# Substitutions in a nanobody directed at a RidA family protein

The target was a RidA family protein from Gemmatimonadetes.

Target sequence: MAEMMHSVEYLGGRPNSPFSEAVRVGNVLYLAGKLGTVPGEGLVEGGIIPETQQTMRNIEDALERYGSSLDEVVKCTVFLADIADFGDMSRTYMEFFPNDRPARSALAVGGLVLNARVEIECIATVGLPGGDDGDGGS

Starting nanobody, numbered sequentially rather than by an antibody scheme: EVQLVESGGGLVQPGGSLTLSCAASGSTFGIFAMAWYRQAPGKKRELVAGILDDGSTFYADSVKGRFTISRDNAKNSVYLQMNSLRAEDTAVYYCAVFRGSRGAMGHWGQGTLVTVSS

Backbone model:
């Protein structure tokens, strides 16, 4: 048990990538930032609202791949290309957290790659994989 | 240090085509994004097209359907196929590489001039 609390898994990294998609430390999952891209295609059109929607879907998909969910998110950090987009971002973002909302920081940055309007990174709790799953995961 | 070598610029008539190439060498680990920017006289440098390490692309509205970006990760190279060139495409084109998505300074080449003129 104590040994699992110190375990570190580097997840979803590609060869030559500058970062992992996620890092799990015990029961905490640290996600890399997500953009509003469709995998293999590119950044969604339409500006801040569709980009925020797609960014949150990409976060949800990553969480699910690693055994977590949006309900387990405890912190998100939002990076905006333009602070004027804050209101539309925030309203869209809140639709993905209908119950308890994670802690949040939001700020404008000097720019985002590929002229993206938003990037979001999240930290979530995650169950202990392979621990006590034998009797229903409790 | 990363070194960027651009090539393929030149004089072309309206409606013509060019392929720009850029090879990155030296410190090439961790290149997340590669992109083409352009700067016309008296204007700010603008993003033309970009491509992430997973193949996701971006195009400025002014070039969609005419320009195609591609990337060879094994050679750390990026290409811009420019078709149906117009006078307003005249600019110095710069290759850039980025190691991250936020606020990070990119590494830039010296640029290659594209002139579209009758």
């Amino acid at each position: 048990m104590a040994e699992m609390m110190h375990s570190v898994e580097y997840l979803g990294g590609r060869p030559n990538s500058p970062f992992s998609e996620a890092v799990r430390v015990g029961n905490v999952l640290y996600l890399a930032g997500k953009l509003g891209t469709v995998p293999g295609e590119g950044l969604v059109e339409g500006g801040i609202i569709p980009e925020t929607q797609q960014t949150m879907r990409n976060i949800e998909d990553a969480l699910e791949r690693y055994g977590s969910s949006l309900d387990e998110v405890v912190k998100c950090t939002v990076f905006l290309a333009d602070i004027a987009d804050f209101g539309d971002m925030s309203r869209t973002y809140m639709e993905f957290f209908p119950n308890d909302r994670p802690a949040r920081s939001a700020l404008a940055v000097g720019g985002l790659v590929l002229n993206a309007r938003v990037e979001i990174e999240c930290i979530a709790t995650v169950g202990l994989p392979g621990g006590d799953d034998g009797d229903g995961g409790s | 240090e990363v070194q960027l070598v651009e090539s393929g610029g030149g004089l072309v008539q309206p409606g013509g085509s060019l392929t720009l190439s850029c090879a990155a060498s030296g410190s090439t680990f961790g290149i997340f994004a590669m992109a083409w920017y352009r700067q016309a006289p008296g204007k700010k440098r603008e993003l033309v097209a970009g491509i992430l390490d997973d193949g996701s692309t971006f195009y400025a509205d002014s070039v969609k359907g005419r320009f195609t970006i591609s990337r060879d990760n094994a050679k750390n190279s990026v290409y811009l196929q420019m078709n149906s060139l117009r006078a307003e495409d005249t600019a110095v084109y710069y290759c850039a590489v980025f190691r991250g998505s936020r606020g990070a300074m990119g590494h830039w080449g010296q640029g290659t001039l594209v002139t579209v003129s009758s």

All structures and outcomes described here were predicted by computation, and none was measured.

1. The binder carrying S56E, in CDR2, was predicted to fall far short of the starting design, which remained the baseline. S56 had only grazed the target stretch from T37 to G42, and with glutamate there the nanobody could not be placed reliably on the target. A longer, charged side chain may have been hard to accommodate so close to that loop.

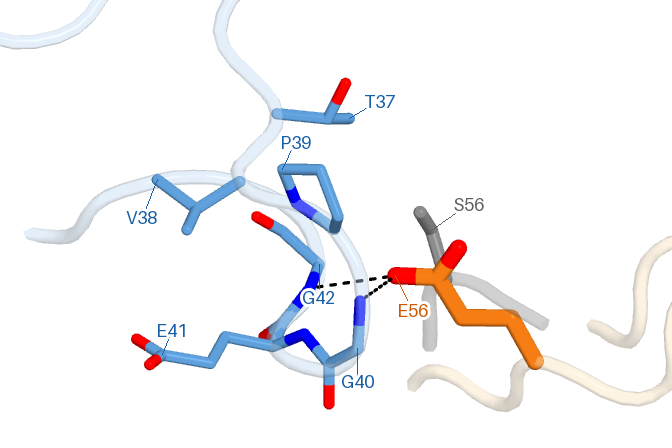
S56E beside target residues T37 to G42, with the old side chain in gray, the new one in orange and the target's residues in blue. Throughout, dashed lines are the polar contacts of just the one model drawn; only those that persist from model to model count as bonds in the text.

2. The G30Y substitution, in CDR1, was expected to leave the binder far less able to bind the target. G30 had formed a backbone-to-backbone hydrogen bond with target N16, whereas the variant gave no dependable model of the complex. Glycine takes little room and allows backbone angles that other residues resist, and either property could have mattered here. G30 was kept.

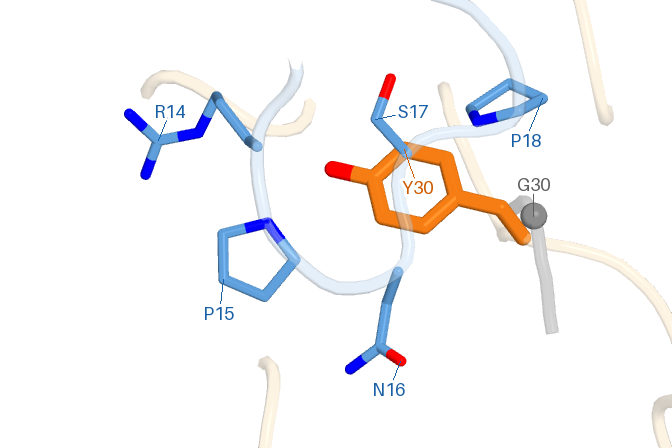
G30Y near target residues R14 to P18, with the variant overlaid on the earlier design's pose.

3. With S101M in CDR3, the binder was predicted to bind more strongly. Serine had packed against target V113 and hydrogen-bonded to target E119. Methionine gave up that polar bond but preserved the backbone hydrogen bond to V113, and it lay against target F19, G33, L35, V113 and E119. The long, flexible side chain probably filled a partly hydrophobic space that serine left open. This variant became the baseline.

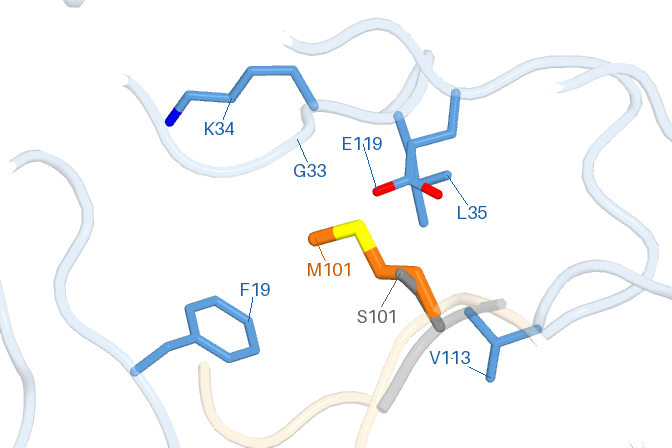
S101M among target residues F19, G33, K34, L35, V113 and E119.

4. The M101L variant underperformed the baseline in predicted binding. Leucine retained most of methionine's contacts but did not reach target F19, and elsewhere binder T57 lost its hydrogen bond to the backbone of target E41. Both side chains are hydrophobic, so the difference probably lay in shape, leucine being branched and shorter. Methionine stayed.

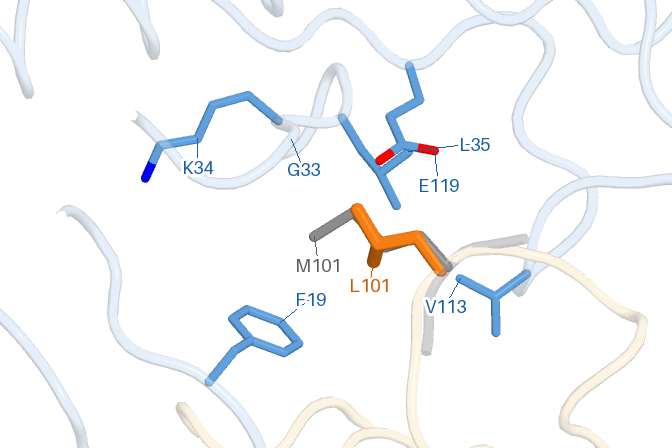
M101L with target residues F19, G33, L35, V113 and E119.

5. F98W, in CDR3, was expected to leave the binder about as able to bind as before. Phenylalanine had rested against target V113, and tryptophan extended that contact to target L112. The site appeared to accept either aromatic ring without rewarding the extra surface, and the substitution was not carried forward.

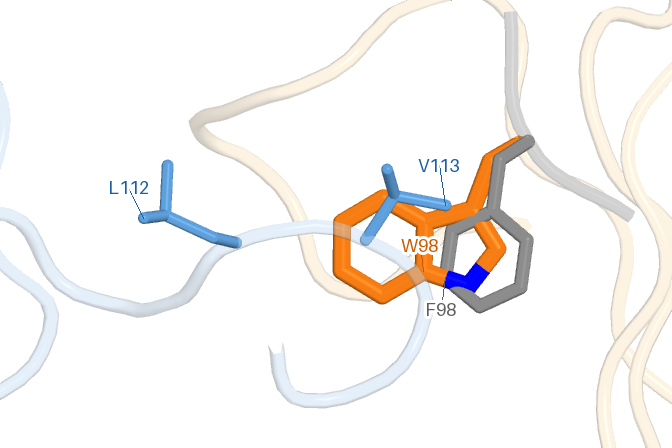
F98W next to target residues L112 and V113.

6. With M101A, the binder was predicted to bind far less strongly, and the baseline was retained. Methionine had spanned target F19, G33, L35, V113 and E119, while the alanine variant yielded no trustworthy binding arrangement. In this baseline, the interface apparently depended on more from position 101 than a methyl group could supply.

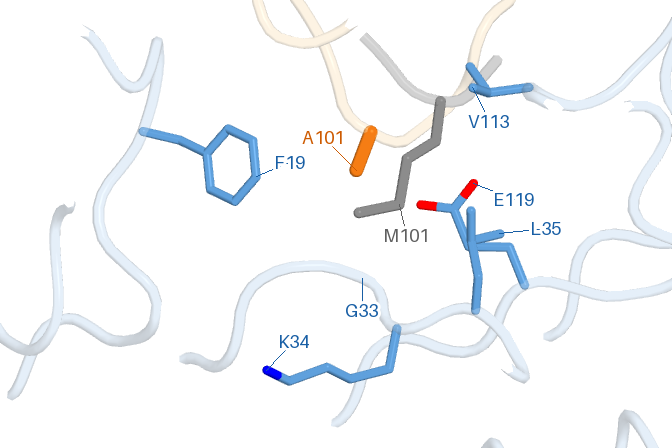
M101A among target residues F19, G33, L35, V113 and E119.

7. The binder carrying R102S, in CDR3, trailed the baseline in computed binding. Arginine had packed against target F79 and E119 and formed a salt bridge with the latter, but serine only brushed target G111 and V113. Binder D54 also lost its packing with target R14, as did binder M101 with target F19. Arginine's reach and charge seemed to help seat this version of the nanobody, and it was kept.

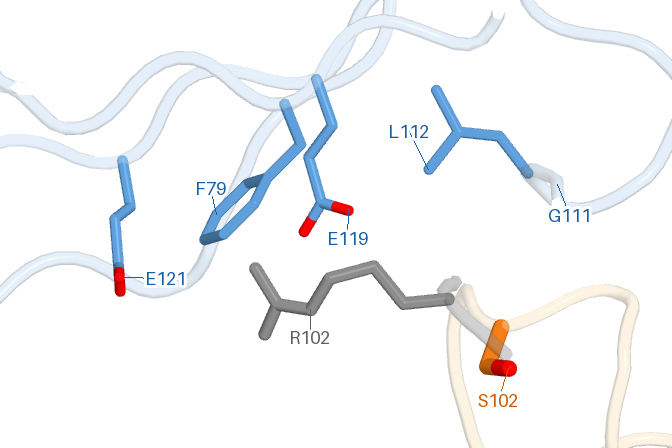
R102S with target residues F79, G111, L112, E119 and E121.

8. G103T, also in CDR3, was predicted to leave the binder far better able to bind the target. Threonine preserved glycine's backbone-to-backbone hydrogen bond with target G111, added a side-chain hydrogen bond to that residue's backbone, and nestled against target G111, L112 and V113. Elsewhere, binder A33 gained packing with target V113, while binder M101 stopped packing against V113 and binder R102 against target E119. Threonine offers both a hydroxyl and a methyl group, which plausibly suited a loop with accessible backbone beside hydrophobic side chains. The baseline now carried S101M + G103T.

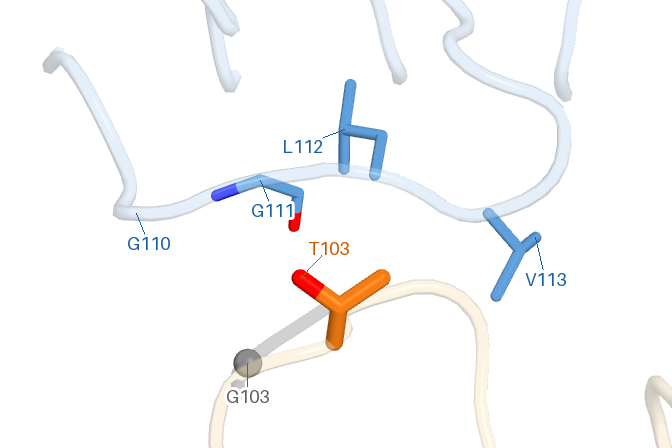
G103T alongside target residues G110 to V113.

9. With L52Y in CDR2, the binder was expected to bind much more weakly. L52 had made hydrophobic contact with target L114, and no reliable complex emerged with tyrosine in its place. The larger, rigid ring and its hydroxyl may not have fitted a space suited to leucine, which was retained.

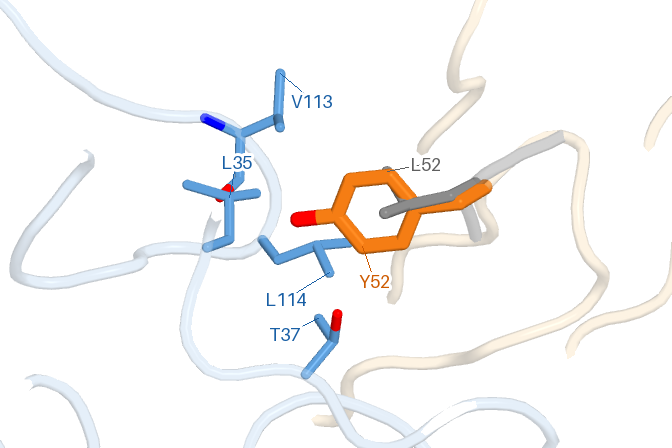
L52Y near target residues L35, T37, V113 and L114, superimposed on the earlier design's pose.

10. The binder carrying D54L, in CDR2, was predicted to underperform the baseline. Aspartate had been only marginally in contact with target R14, whereas leucine packed against it. That closer contact did not explain the decline, although removing a negative charge near the arginine may have cost more than the packing returned. D54 stayed.

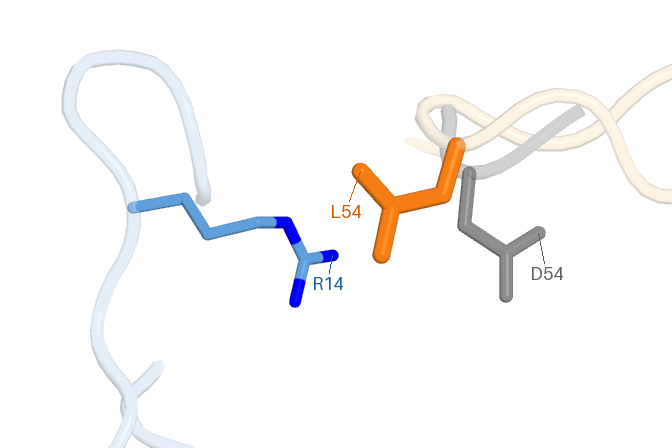
D54L beside target residue R14.

11. G100M, in CDR3, was expected to leave the binder much less able to bind. Glycine had lightly touched target F19 and V113, and the methionine variant could not be positioned with any certainty. Despite those hydrophobic neighbors, the position may have lacked room for a large side chain, or the loop may have needed glycine's flexibility. The baseline was unchanged.

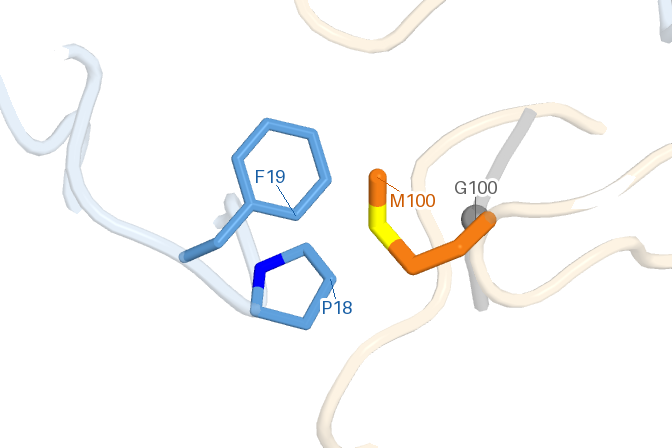
G100M near target residues P18 and F19, overlaid on the earlier design's pose.

12. With T57K in CDR2, the binder was predicted to bind about as strongly as the baseline. Lysine lost threonine's side-chain hydrogen bond to the backbone of target E41, but the backbone-to-backbone bonds with target E41 and L43 persisted. This suggested that the position contributed chiefly through its main chain. The substitution was not adopted.

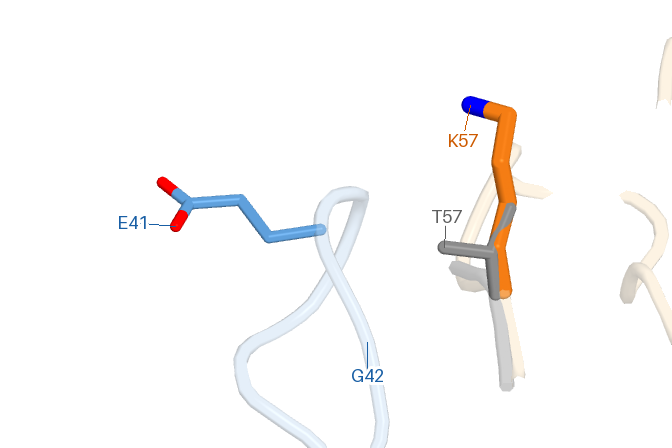
T57K next to target residues E41 and G42.

13. The binder carrying D53S, in CDR2, fell far below the baseline in predicted binding. D53 had formed a salt bridge with target R14, and the serine variant had no well-defined placement on the target. Serine is small and polar but uncharged, so loss of the charge pair was a likelier cause than crowding. D53 was kept.

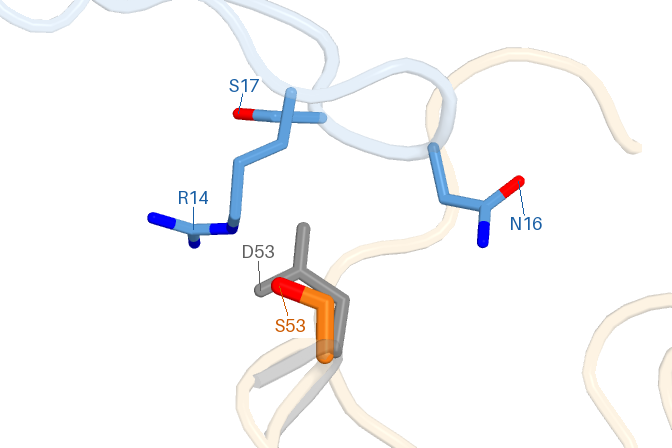
D53S near target residues R14, N16 and S17, superimposed on the earlier design's pose.

14. S56R was expected to leave the binder far less able to bind the target. In this baseline S56 lay against target T37, and arginine there produced no credible complex. Because the oppositely charged glutamate had fared similarly in trial 1, excess size was a more plausible explanation than the sign of the charge. Serine again stayed.

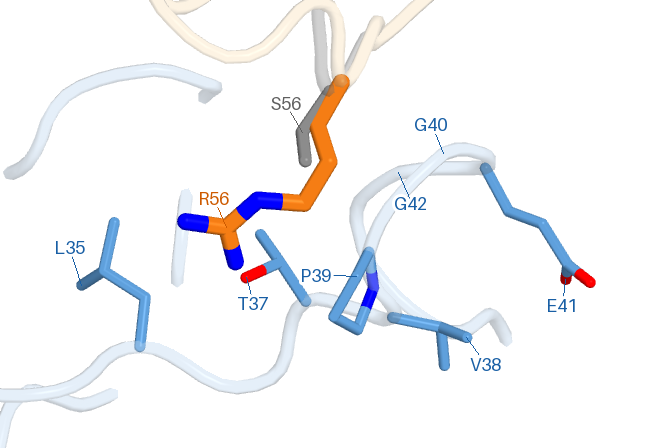
S56R near target residues L35 and T37 to G42, overlaid on the earlier design's pose.

15. With F58A in CDR2, the binder was predicted to bind more strongly. Phenylalanine had packed against target L43, L114 and N115, and alanine maintained contact with the leucines while giving up N115. The contacts alone did not account for the gain, though removing the ring may have relieved crowding. F58A joined S101M + G103T in the baseline.

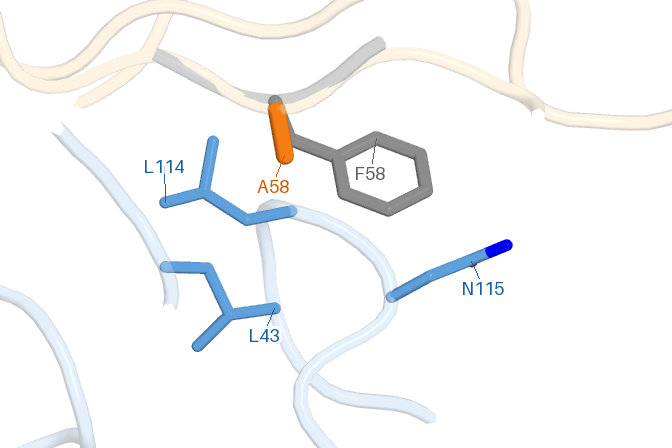
F58A with target residues L43, L114 and N115.

16. M101A, tried on this new baseline, roughly matched it in predicted binding. Alanine lost methionine's packing with target G33 and K34 but still met target L35 and E119 and kept the backbone hydrogen bond to target V113. The contrast with trial 6 suggested that F58A + G103T had made the long side chain dispensable, although neither substitution could be credited separately. Methionine was retained.

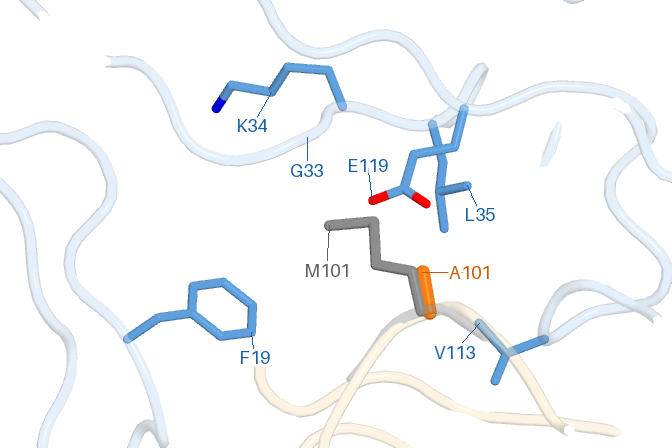
M101A with target residues G33, K34, L35, V113 and E119.

17. R102S, also repeated, was expected to leave the binder about as able to bind as the baseline. Arginine had packed against target F79 and V109 and formed a salt bridge with target E119, while serine merely skimmed target G111 and V113. The same substitution had been costly in trial 7, so the interface with F58A + G103T apparently relied less on this arginine. The baseline stood.

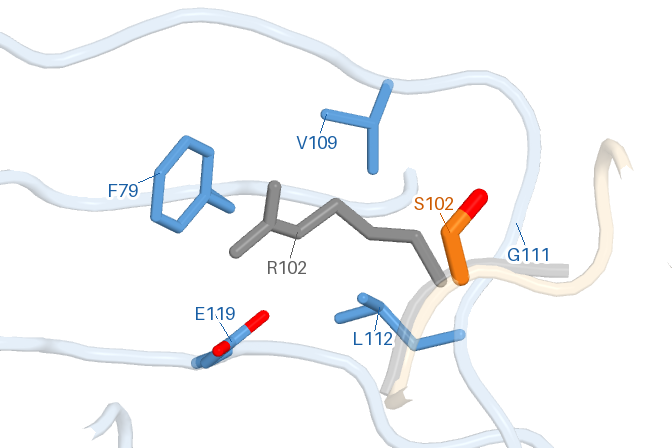
R102S with target residues F79, V109, G111, L112 and E119.

The best design of the series carried F58A + S101M + G103T. It was predicted to bind far better than the starting nanobody, and its interface was modelled with confidence.

Final sequence: EVQLVESGGGLVQPGGSLTLSCAASGSTFGIFAMAWYRQAPGKKRELVAGILDDGSTAYADSVKGRFTISRDNAKNSVYLQMNSLRAEDTAVYYCAVFRGMRTAMGHWGQGTLVTVSS

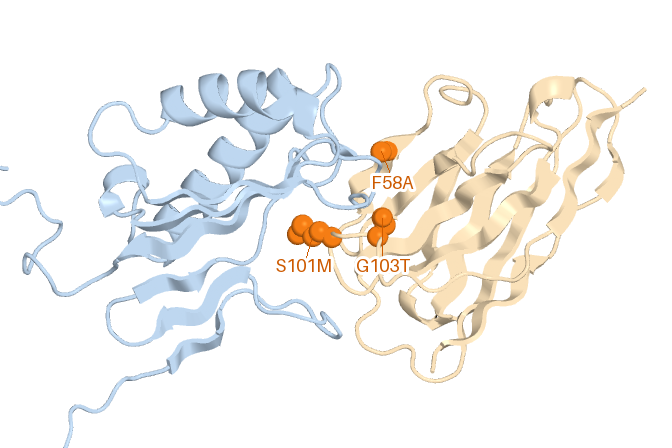
The final complex, with the target in pale blue, the binder in pale orange and the side chains that differ from the start as orange spheres.

Against this target, the predictions favored a CDR3 that hydrogen-bonded to the backbone of target G111 and V113 and packed along that loop, with threonine at binder position 103 giving the largest gain. Methionine at 101 and arginine at 102 were preferred in earlier baselines, but either could be shortened individually once F58A + G103T were present. Position 98 accepted phenylalanine or tryptophan.

In CDR2, the predictions favored leucine at 52 against target L114, aspartates at 53 and 54 near target R14, a small serine at 56 beside target T37, and alanine at 58 against target L43 and L114. Position 57 appeared to need its backbone pairing more than its threonine. The final model also placed binder F29 against target N16, binder F32 against target P18 and F19, binder L47 against target L114 and N115, and binder K64 in a salt bridge with target E45, though these positions were never varied. Above all, the predictions argued against removing the negative charge at binder position 53 or introducing larger side chains at 30, 52, 56 and 100.